Mutating a minibinder against TsaE

The target is the bacterial tRNA threonylcarbamoyladenosine biosynthesis protein TsaE.

Target sequence: MLAFIQTWRELKINKKSIKGTIEETQNLAYEISNNISGGHLILLNGEMGSGKTQFVKFLCENLDVMNIVSSPSFLILNKYQTRKKFDIFHFDFYRLQDTRDLVEIGFFEILESNDALVIIEWADMFRELFLNKKNIIDIYFNFIKDNINLREITVTR

Starting binder sequence: SELKRRMFAALEDVDEAEFARLVKKVKTPAEKREFARVHVEVMRDMQYSDRNVDIMLQLLLPLL

Predicted starting complex, target first:
């Protein structure tokens, strides 16, 4: 009981929900980018078109990424260069059928690197990979009924 | 359902005593499955991620 209640209290305290337009997605991405480095893991979940890739674009913009940022849904992985002391690895699990395919692209080595910022779209498809991982920022993007320009974004750390 | 309402309130208020009372009422395997199902439903209504649901489920199941 104590471990359950303590963990629940921590999840509740570290959960934040915001509602807004694309400007709020940008503000969130900038705030997170100012407080992250290599060794962090960002999990992005939500329906198609909910704002996951747009968040990555804003995040990478504030990290001085010069590459064109797009979802790697067919390639599984894009790597971005920055002037920071870490590389950015952008995964998209949407088309991933088996976690064994991640071995061939070096995902597990990347995930454990202190020199890698790892960003994963559709991470819930294989969420068991992250149950014991530290330094996670877990982000969920929801549409708001009757307003196509609004999102509710839930962050847990 | 009454279980869902009480569980939502206990989790929202972090009421350990009420949550423990709910857990103590669970006796059968069918009741264990229903309790776990309702717990998942409550956390999803609170907009927690599926990862957070699984973390809490791993801690819940040994209590049932």
């Amino acid at each position: 009981m104590l471990a359950f209640i303590q963990t629940w209290r921590e999840l509740k305290i570290n959960k934040k929900s915001i509602k807004g337009t694309i400007e709020e997605t940008q503000n969130l991405a900038y705030e997170i980018s100012n407080n992250i480095s290599g060794g962090h893991l960002i999990l992005l979940n939500g329906e198609m078109g909910s704002g996951k890739t747009q968040f990555v674009k804003f995040l990478c913009e504030n990290l001085d990424v010069m590459n064109i940022v797009s979802s790697p849904s067919f390639l599984i992985l894009n790597k971005y260069q920055t002037r920071k002391k870490f590389d950015i690895f952008h995964f998209d699990f949407y088309r991933l059928q088996d976690t064994r395919d991640l071995v061939e692209i070096g995902f597990f080595e990347i995930l454990e690197s202190n020199d890698a910022l790892v960003i994963i779209e559709w991470a819930d498809m294989f969420r068991e990979l992250f149950l014991n991982k530290k330094n996670i920022i877990d982000i969920y993007f929801n549409f708001i009924k009757d307003n196509i320009n609004l999102r509710e974004i839930t962050v847990t750390r | 359902s009454e279980l869902k309402r009480r569980m939502f309130a206990a989790l929202e208020d972090v009421d350990e005593a009420e949550f423990a009372r709910l857990v103590k009422k669970v006796k059968t395997p069918a009741e264990k499955r229903e309790f776990a199902r309702v717990h998942v439903e409550v956390m999803r209504d609170m907009q927690y991620s599926d990862r957070n649901v699984d973390i809490m489920l791993q801690l819940l199941l040994p209590l049932l």

All complexes here are computed models, and the binding outcomes drawn from them are predictions, not measurements.

The first variant puts L11K, D50Y and M56D into the starting binder, the initial template, and is predicted to bind far worse. In the template, L11 in helix 1 and M56 in helix 4 both lie against target F4 and W8, while D50 in helix 4 rests on target D124 and R127. The variant finds no reliable binding position. Placing charges against two aromatic rings is a plausible cause, but the three mutations cannot be separated here.

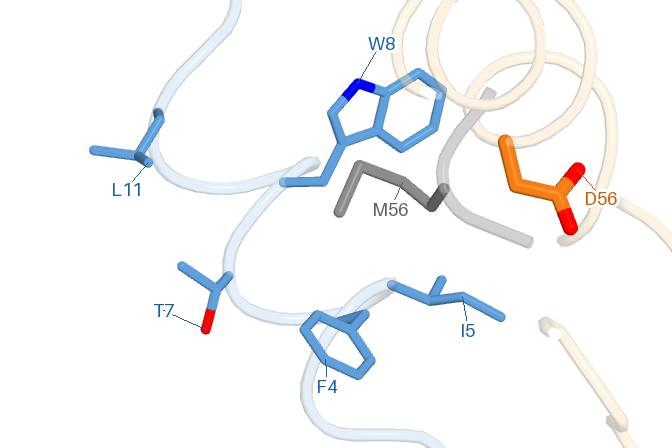
Binder M56D beside target F4, T7, W8 and L11, with the old side chain gray, the new one orange and target residues blue. Dashes in these pictures mark polar contacts in a single prediction; only those that persist from model to model count as bonds in the text.

With D50Y alone, the modelled interface deteriorates severely. Binder D50 sits close to the like charge of target D124, so a neutral replacement might seem helpful, yet the complex no longer has a dependable arrangement. The contacts do not explain this.

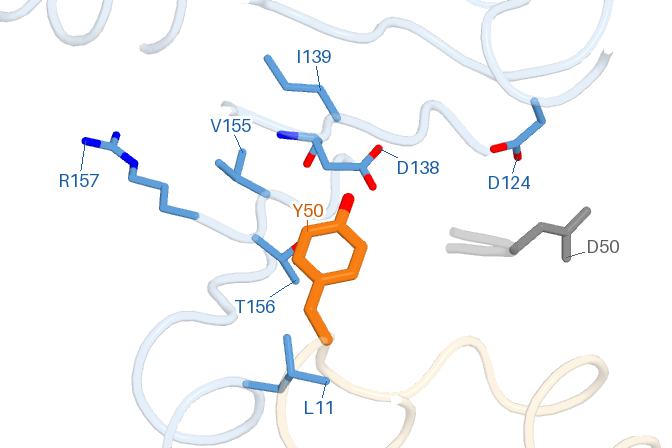
Binder D50Y, overlaid on the template's pose, with target residues including L11, D124 and D138.

Q58R, in helix 4, is also predicted to bind far worse. The glutamine only grazes target L131, and with arginine the binder cannot be placed with confidence. So slight a contact leaves the size of the loss unexplained.

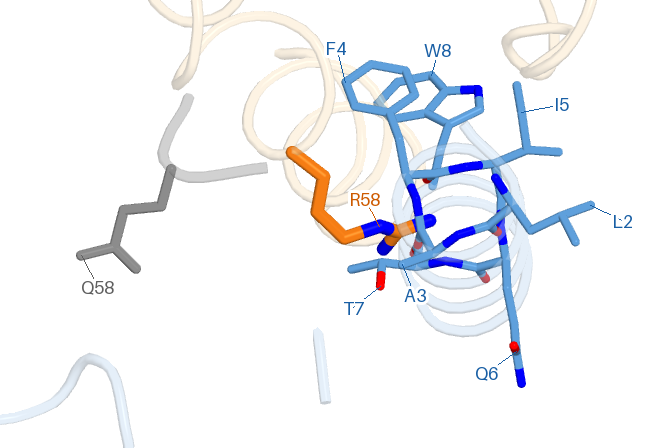
Binder Q58R, overlaid on the template's pose, with target residues L2 through W8.

Y48A, in the loop between helices 3 and 4, makes the modelled interface deteriorate sharply. The tyrosine spans target W8, L11, K15 and T156, and the alanine variant has no settled position. A methyl group probably cannot fill the space that the ring occupies.

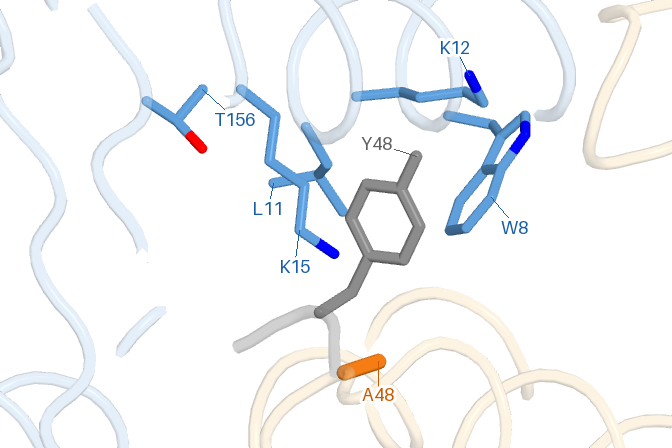
Binder Y48A among target W8, L11, K15 and T156.

The pair E12R and M43T is predicted to bind much worse. Binder E12 in helix 1 brushes target K12, and M43 in helix 3 leans on target W8. No trustworthy complex emerges. Arginine may repel the lysine, and the short, branched threonine may fail to reach the tryptophan, but neither is tested alone.

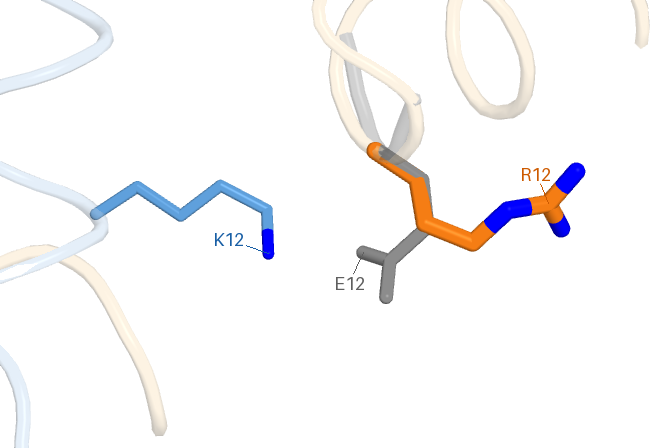
Binder E12R, superposed on the template's pose, with target K12.

The modelled interface deteriorates with R51K, in helix 4. The arginine lies along target F130 and I136 and hydrogen-bonds to the F130 backbone, whereas lysine merely skims target K133. The hydrogen bonds from binder Q47 to target E152 and from binder S49 to target D138 also disappear. Since the charge is unchanged, the site seems to need arginine's flat guanidinium group and its several donors.

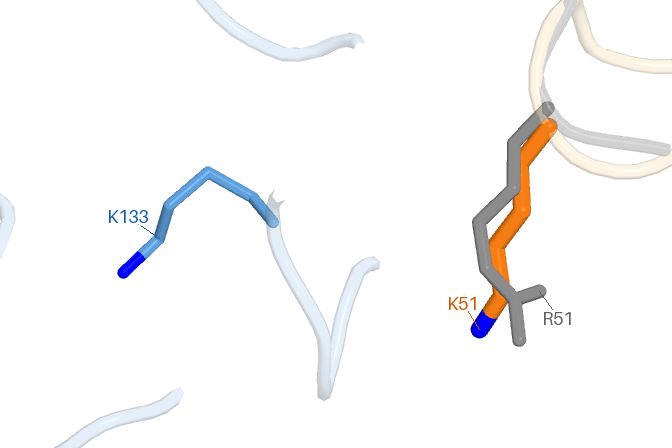
Binder R51K with target K133, the old binder superposed on the new pose.

E16K, in helix 2, leaves predicted binding about the same, and the template is retained. Both side chains rest against target M1 and I5. The contact probably uses the hydrocarbon stem that they share, so the sign of the charge matters little.

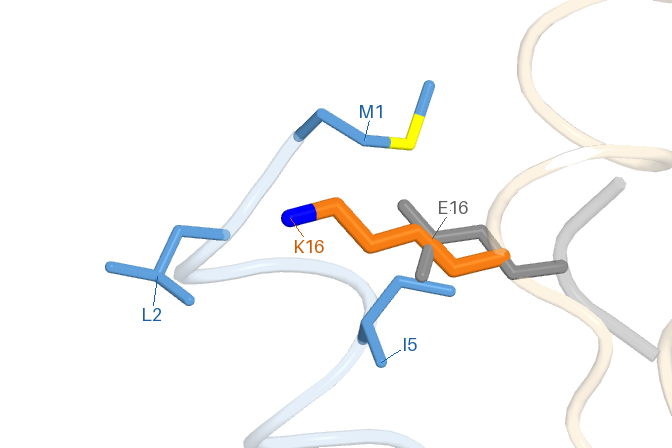
Binder E16K beside target M1, L2 and I5.

Combining the loop mutations Q47E and Y48P gives a variant predicted to bind far worse. In the template, Q47 hydrogen-bonds to target E152 and Y48 covers the patch around target W8; the variant's placement is uncertain. Glutamate could repel E152, while proline removes the ring and constrains the backbone. The earlier Y48A result suggests that losing the ring could be enough.

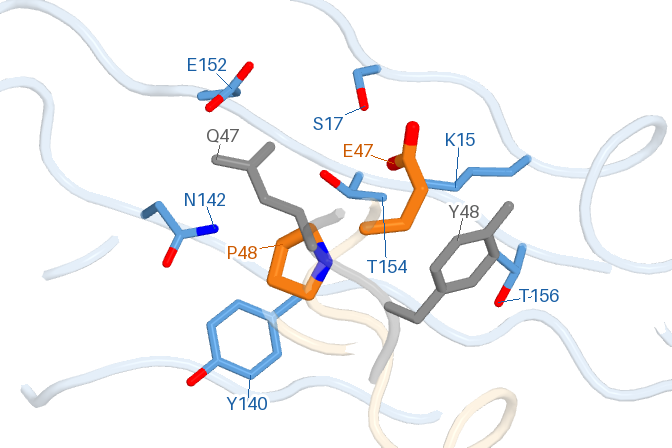
Binder Y48P and Q47E, overlaid on the template's pose, with target residues including K15, E152 and T156.

With M56Q, in helix 4, the modelled interface improves, and this variant becomes the template. Glutamine keeps methionine's contacts with target F4, T7 and W8 but gives up target L11, and binder N52 loses its hydrogen bond to target T156. These losses do not account for the gain. A neutral amide of similar length appears to suit a site that mixes aromatic rings with a threonine hydroxyl.

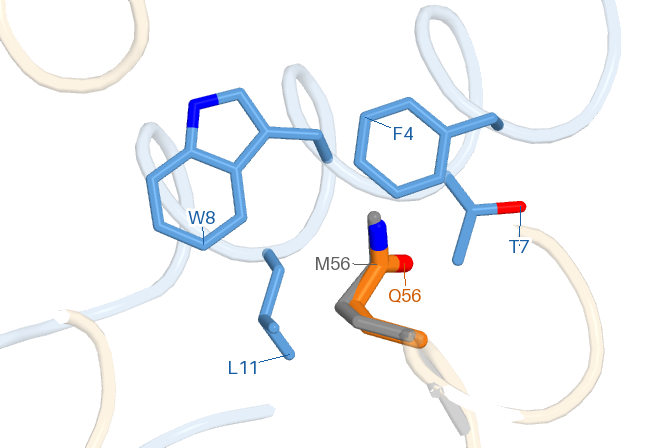
Binder M56Q with target F4, T7, W8 and L11.

I55M, next door in helix 4, is predicted to bind worse than the new template. Isoleucine sits against target L131, which methionine hardly reaches. Hydrogen bonds appear from binder N52 to target T156 and from binder Q56 to the backbone of target F4, but they apparently do not make up for the packing of the stiffer, branched side chain.

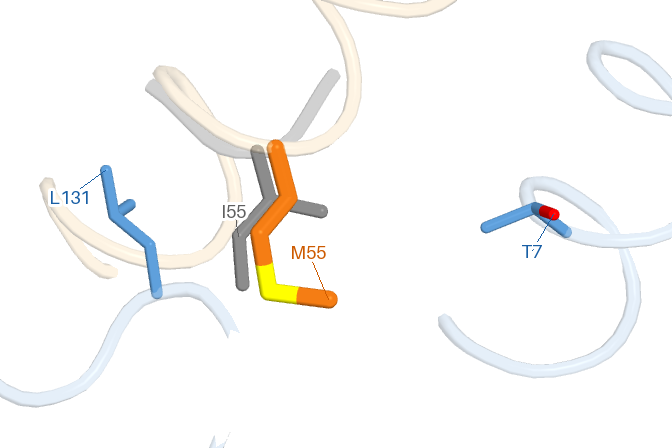
Binder I55M with target T7 and L131.

V23P and Q47T together make the modelled interface deteriorate greatly. Binder V23 in helix 2 contacts target M1, and Q47 bonds to target E152; the variant has no convincing binding mode. Proline lacks a backbone NH and may distort the helix, and threonine may be too short for the bond, though their shares are unknown.

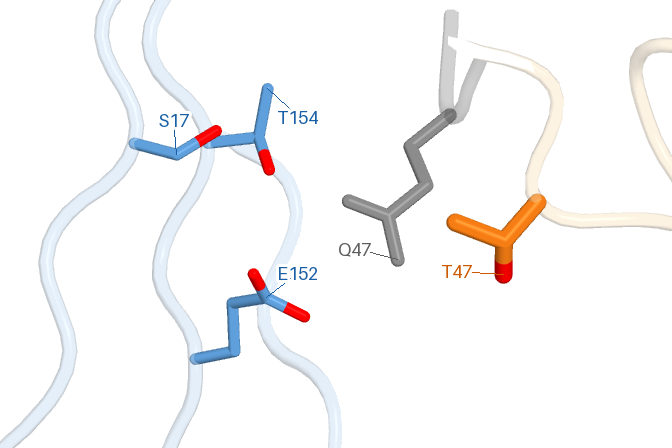
Binder Q47T, superposed on the template's pose, with target S17, E152 and T154.

A variant carrying Q47G and N52H is predicted to bind worse. Glycine drops the loop's hydrogen bond to target E152 and only just meets target T154. In helix 4, histidine keeps asparagine's contact with target L11, adds target D138 and T156, and hydrogen-bonds to D138. The added contacts bring no net benefit, and either mutation could be responsible.

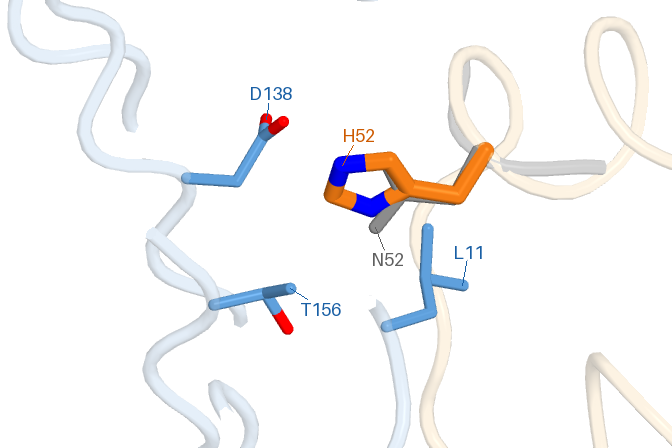
Binder N52H with target L11, D138 and T156.

The modelled interface also deteriorates with D54E, Q58A and L59E, all in helix 4. Binder E54 preserves the salt bridge to target R127 and reaches target L131, while A58 loses its faint contact there. Binder E59 stays on target F4 and T7 but leaves A3. Elsewhere, new hydrogen bonds form, but binder R44 approaches the like charge of target R127. A carboxylate against the phenylalanine is a likely cost, although it is not isolated.

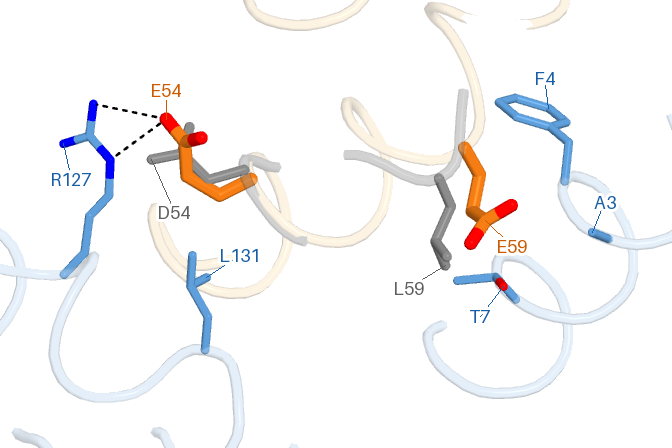
Binder L59E and D54E with target A3, F4, T7, R127 and L131.

N52A is predicted to bind worse. Alanine still touches target L11, and binder Q56 even gains contact with that leucine and a bond to the backbone of target F4, so the contacts offer no clear cause. Asparagine bonds to target T156 in several other models, and losing that option may matter.

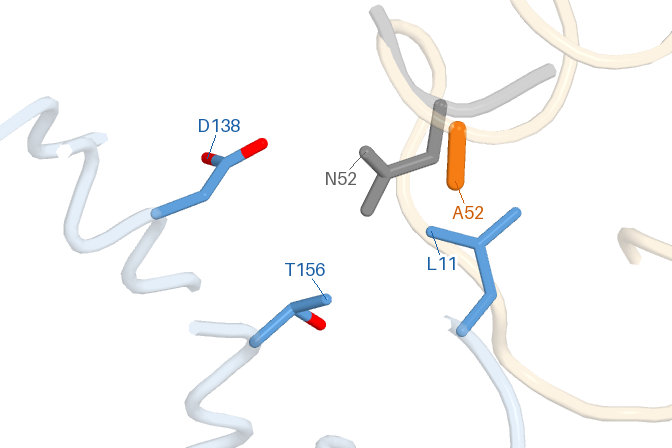
Binder N52A with target L11, D138 and T156.

With V14Y, D50K and R51N, the modelled interface deteriorates drastically. In the template, V14 in the loop after helix 1 nestles against target W8, R9 and K12, and D50 lies on target R127. Binder R51 covers target F130 and I136 and forms a salt bridge with target D138. The variant cannot be positioned reliably. Tyrosine may crowd its site, lysine may repel R127, and asparagine lacks arginine's reach and charge; any of these could contribute.

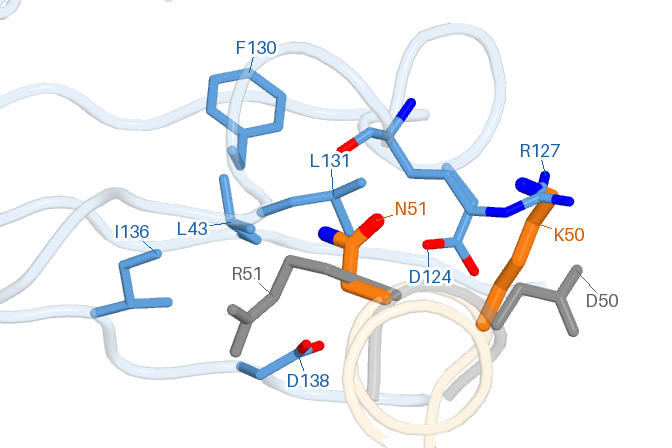
Binder R51N and D50K, overlaid on the template's pose, with target residues including R127, F130, I136 and D138.

The helix 2 pair E16Q and F19I is predicted to bind worse. Glutamine keeps target I5 but loses M1, while isoleucine still meets target M1 and F4, as phenylalanine does. Binder E12 gains a backbone hydrogen bond to target K12, and binder R44 again nears target R127. Since position 16 tolerates lysine, the lost aromatic ring is the likelier cause, though this is an inference.

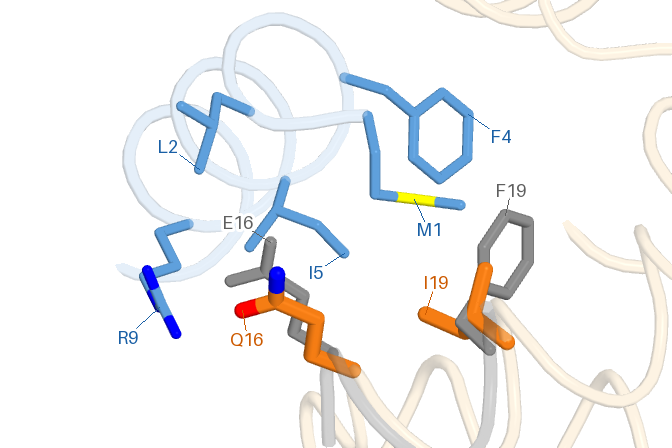
Binder F19I and E16Q with target residues including M1, F4 and I5.

L60R, in helix 4, yields a binder predicted to bind far worse. Leucine presses on target F4, and the arginine variant has no well-defined place on the target. A long, charged side chain is probably a poor match for the hydrophobic cluster around that ring.

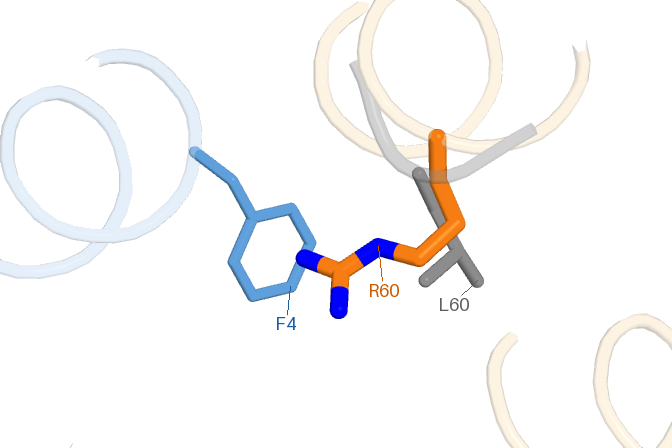
Binder L60R, superposed on the template's pose, with target F4.

When Q47G, D50Y and Q58R come together, the modelled interface improves, and all three join M56Q in the template. Glycine gives up the bond to target E152. Tyrosine lies against target D124 and R127, removing an acid from beside D124, and arginine lightly touches target L131 and N132. Binder Y48 gains contact with target T156, binder N52 hydrogen-bonds to that threonine, and binder Q56 bonds to the backbone of target F4.

Each of these mutations has already appeared in a poorer variant, D50Y and Q58R on their own in the starting binder. Their effects therefore seem to depend on context. A more flexible loop, or the presence of Q56, may let helix 4 settle so that the tyrosine fits, but no single mutation can take the credit.

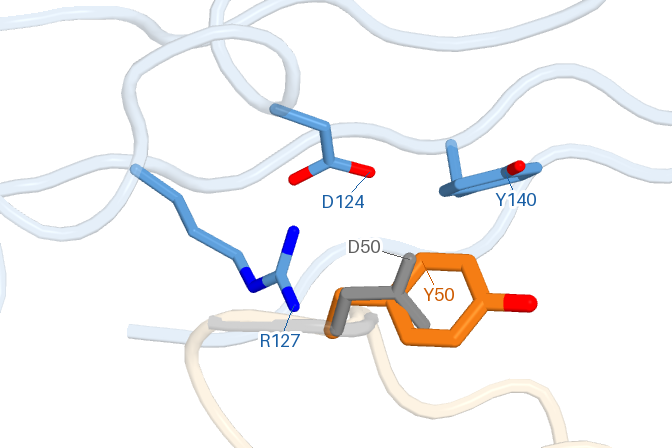
Binder D50Y with target D124, R127 and Y140.

The variant with K25E and M46E is predicted to bind better, and both mutations are kept. Position 25 in helix 2 makes no lasting target contact with either residue. In helix 3, E46 gives up methionine's contact with target W8, keeps the backbone hydrogen bond to target K15 and adds a salt bridge to that lysine. Binder Q56 loses its bond to target F4. The new charge pair is the most direct explanation, although an indirect contribution from K25E cannot be excluded.

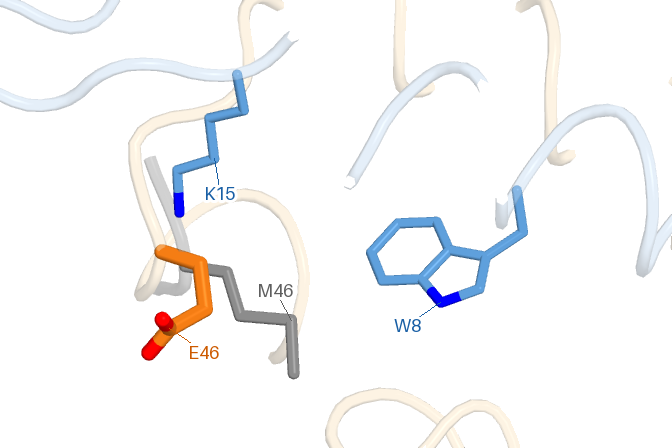
Binder M46E with target W8 and K15.

This last template is the best design overall. It carries K25E, M46E, Q47G, D50Y, M56Q and Q58R, has a confidently modelled interface, and is predicted to bind far better than the starting binder.

Final binder sequence: SELKRRMFAALEDVDEAEFARLVKEVKTPAEKREFARVHVEVMRDEGYSYRNVDIQLRLLLPLL

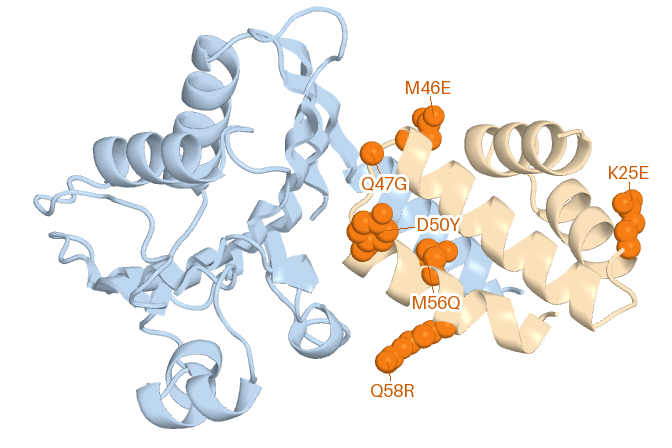
The whole final complex, with the target pale blue, the binder pale orange and side chains that differ from the start as orange spheres.

The predictions favor a binder that covers the target's N-terminal helix, especially F4 and W8, with mostly hydrophobic side chains. Binder L11, F19, M43, Y48, L59 and L60 supply much of this surface, with the clearest evidence for a large ring at 48 and a nonpolar residue at 60. Neutral glutamine suits binder position 56, while position 16 accepts either charge.

Around that core, the models favor arginine at binder position 51 against target F130, I136 and D138, asparagine at 52 near target T156, and isoleucine at 55 by target L131. In the best design, acids at binder positions 12, 46 and 54 pair with target K12, K15 and R127, respectively. Binder Y50 and R58 are favored only as a set with G47, on a template containing Q56.

The predictions argue against placing charges on target F4, removing the ring at binder position 48, and swapping binder R51 or I55 even for similar residues. Prolines at binder positions 23 and 48 also look unfavorable, though both are seen only alongside other mutations.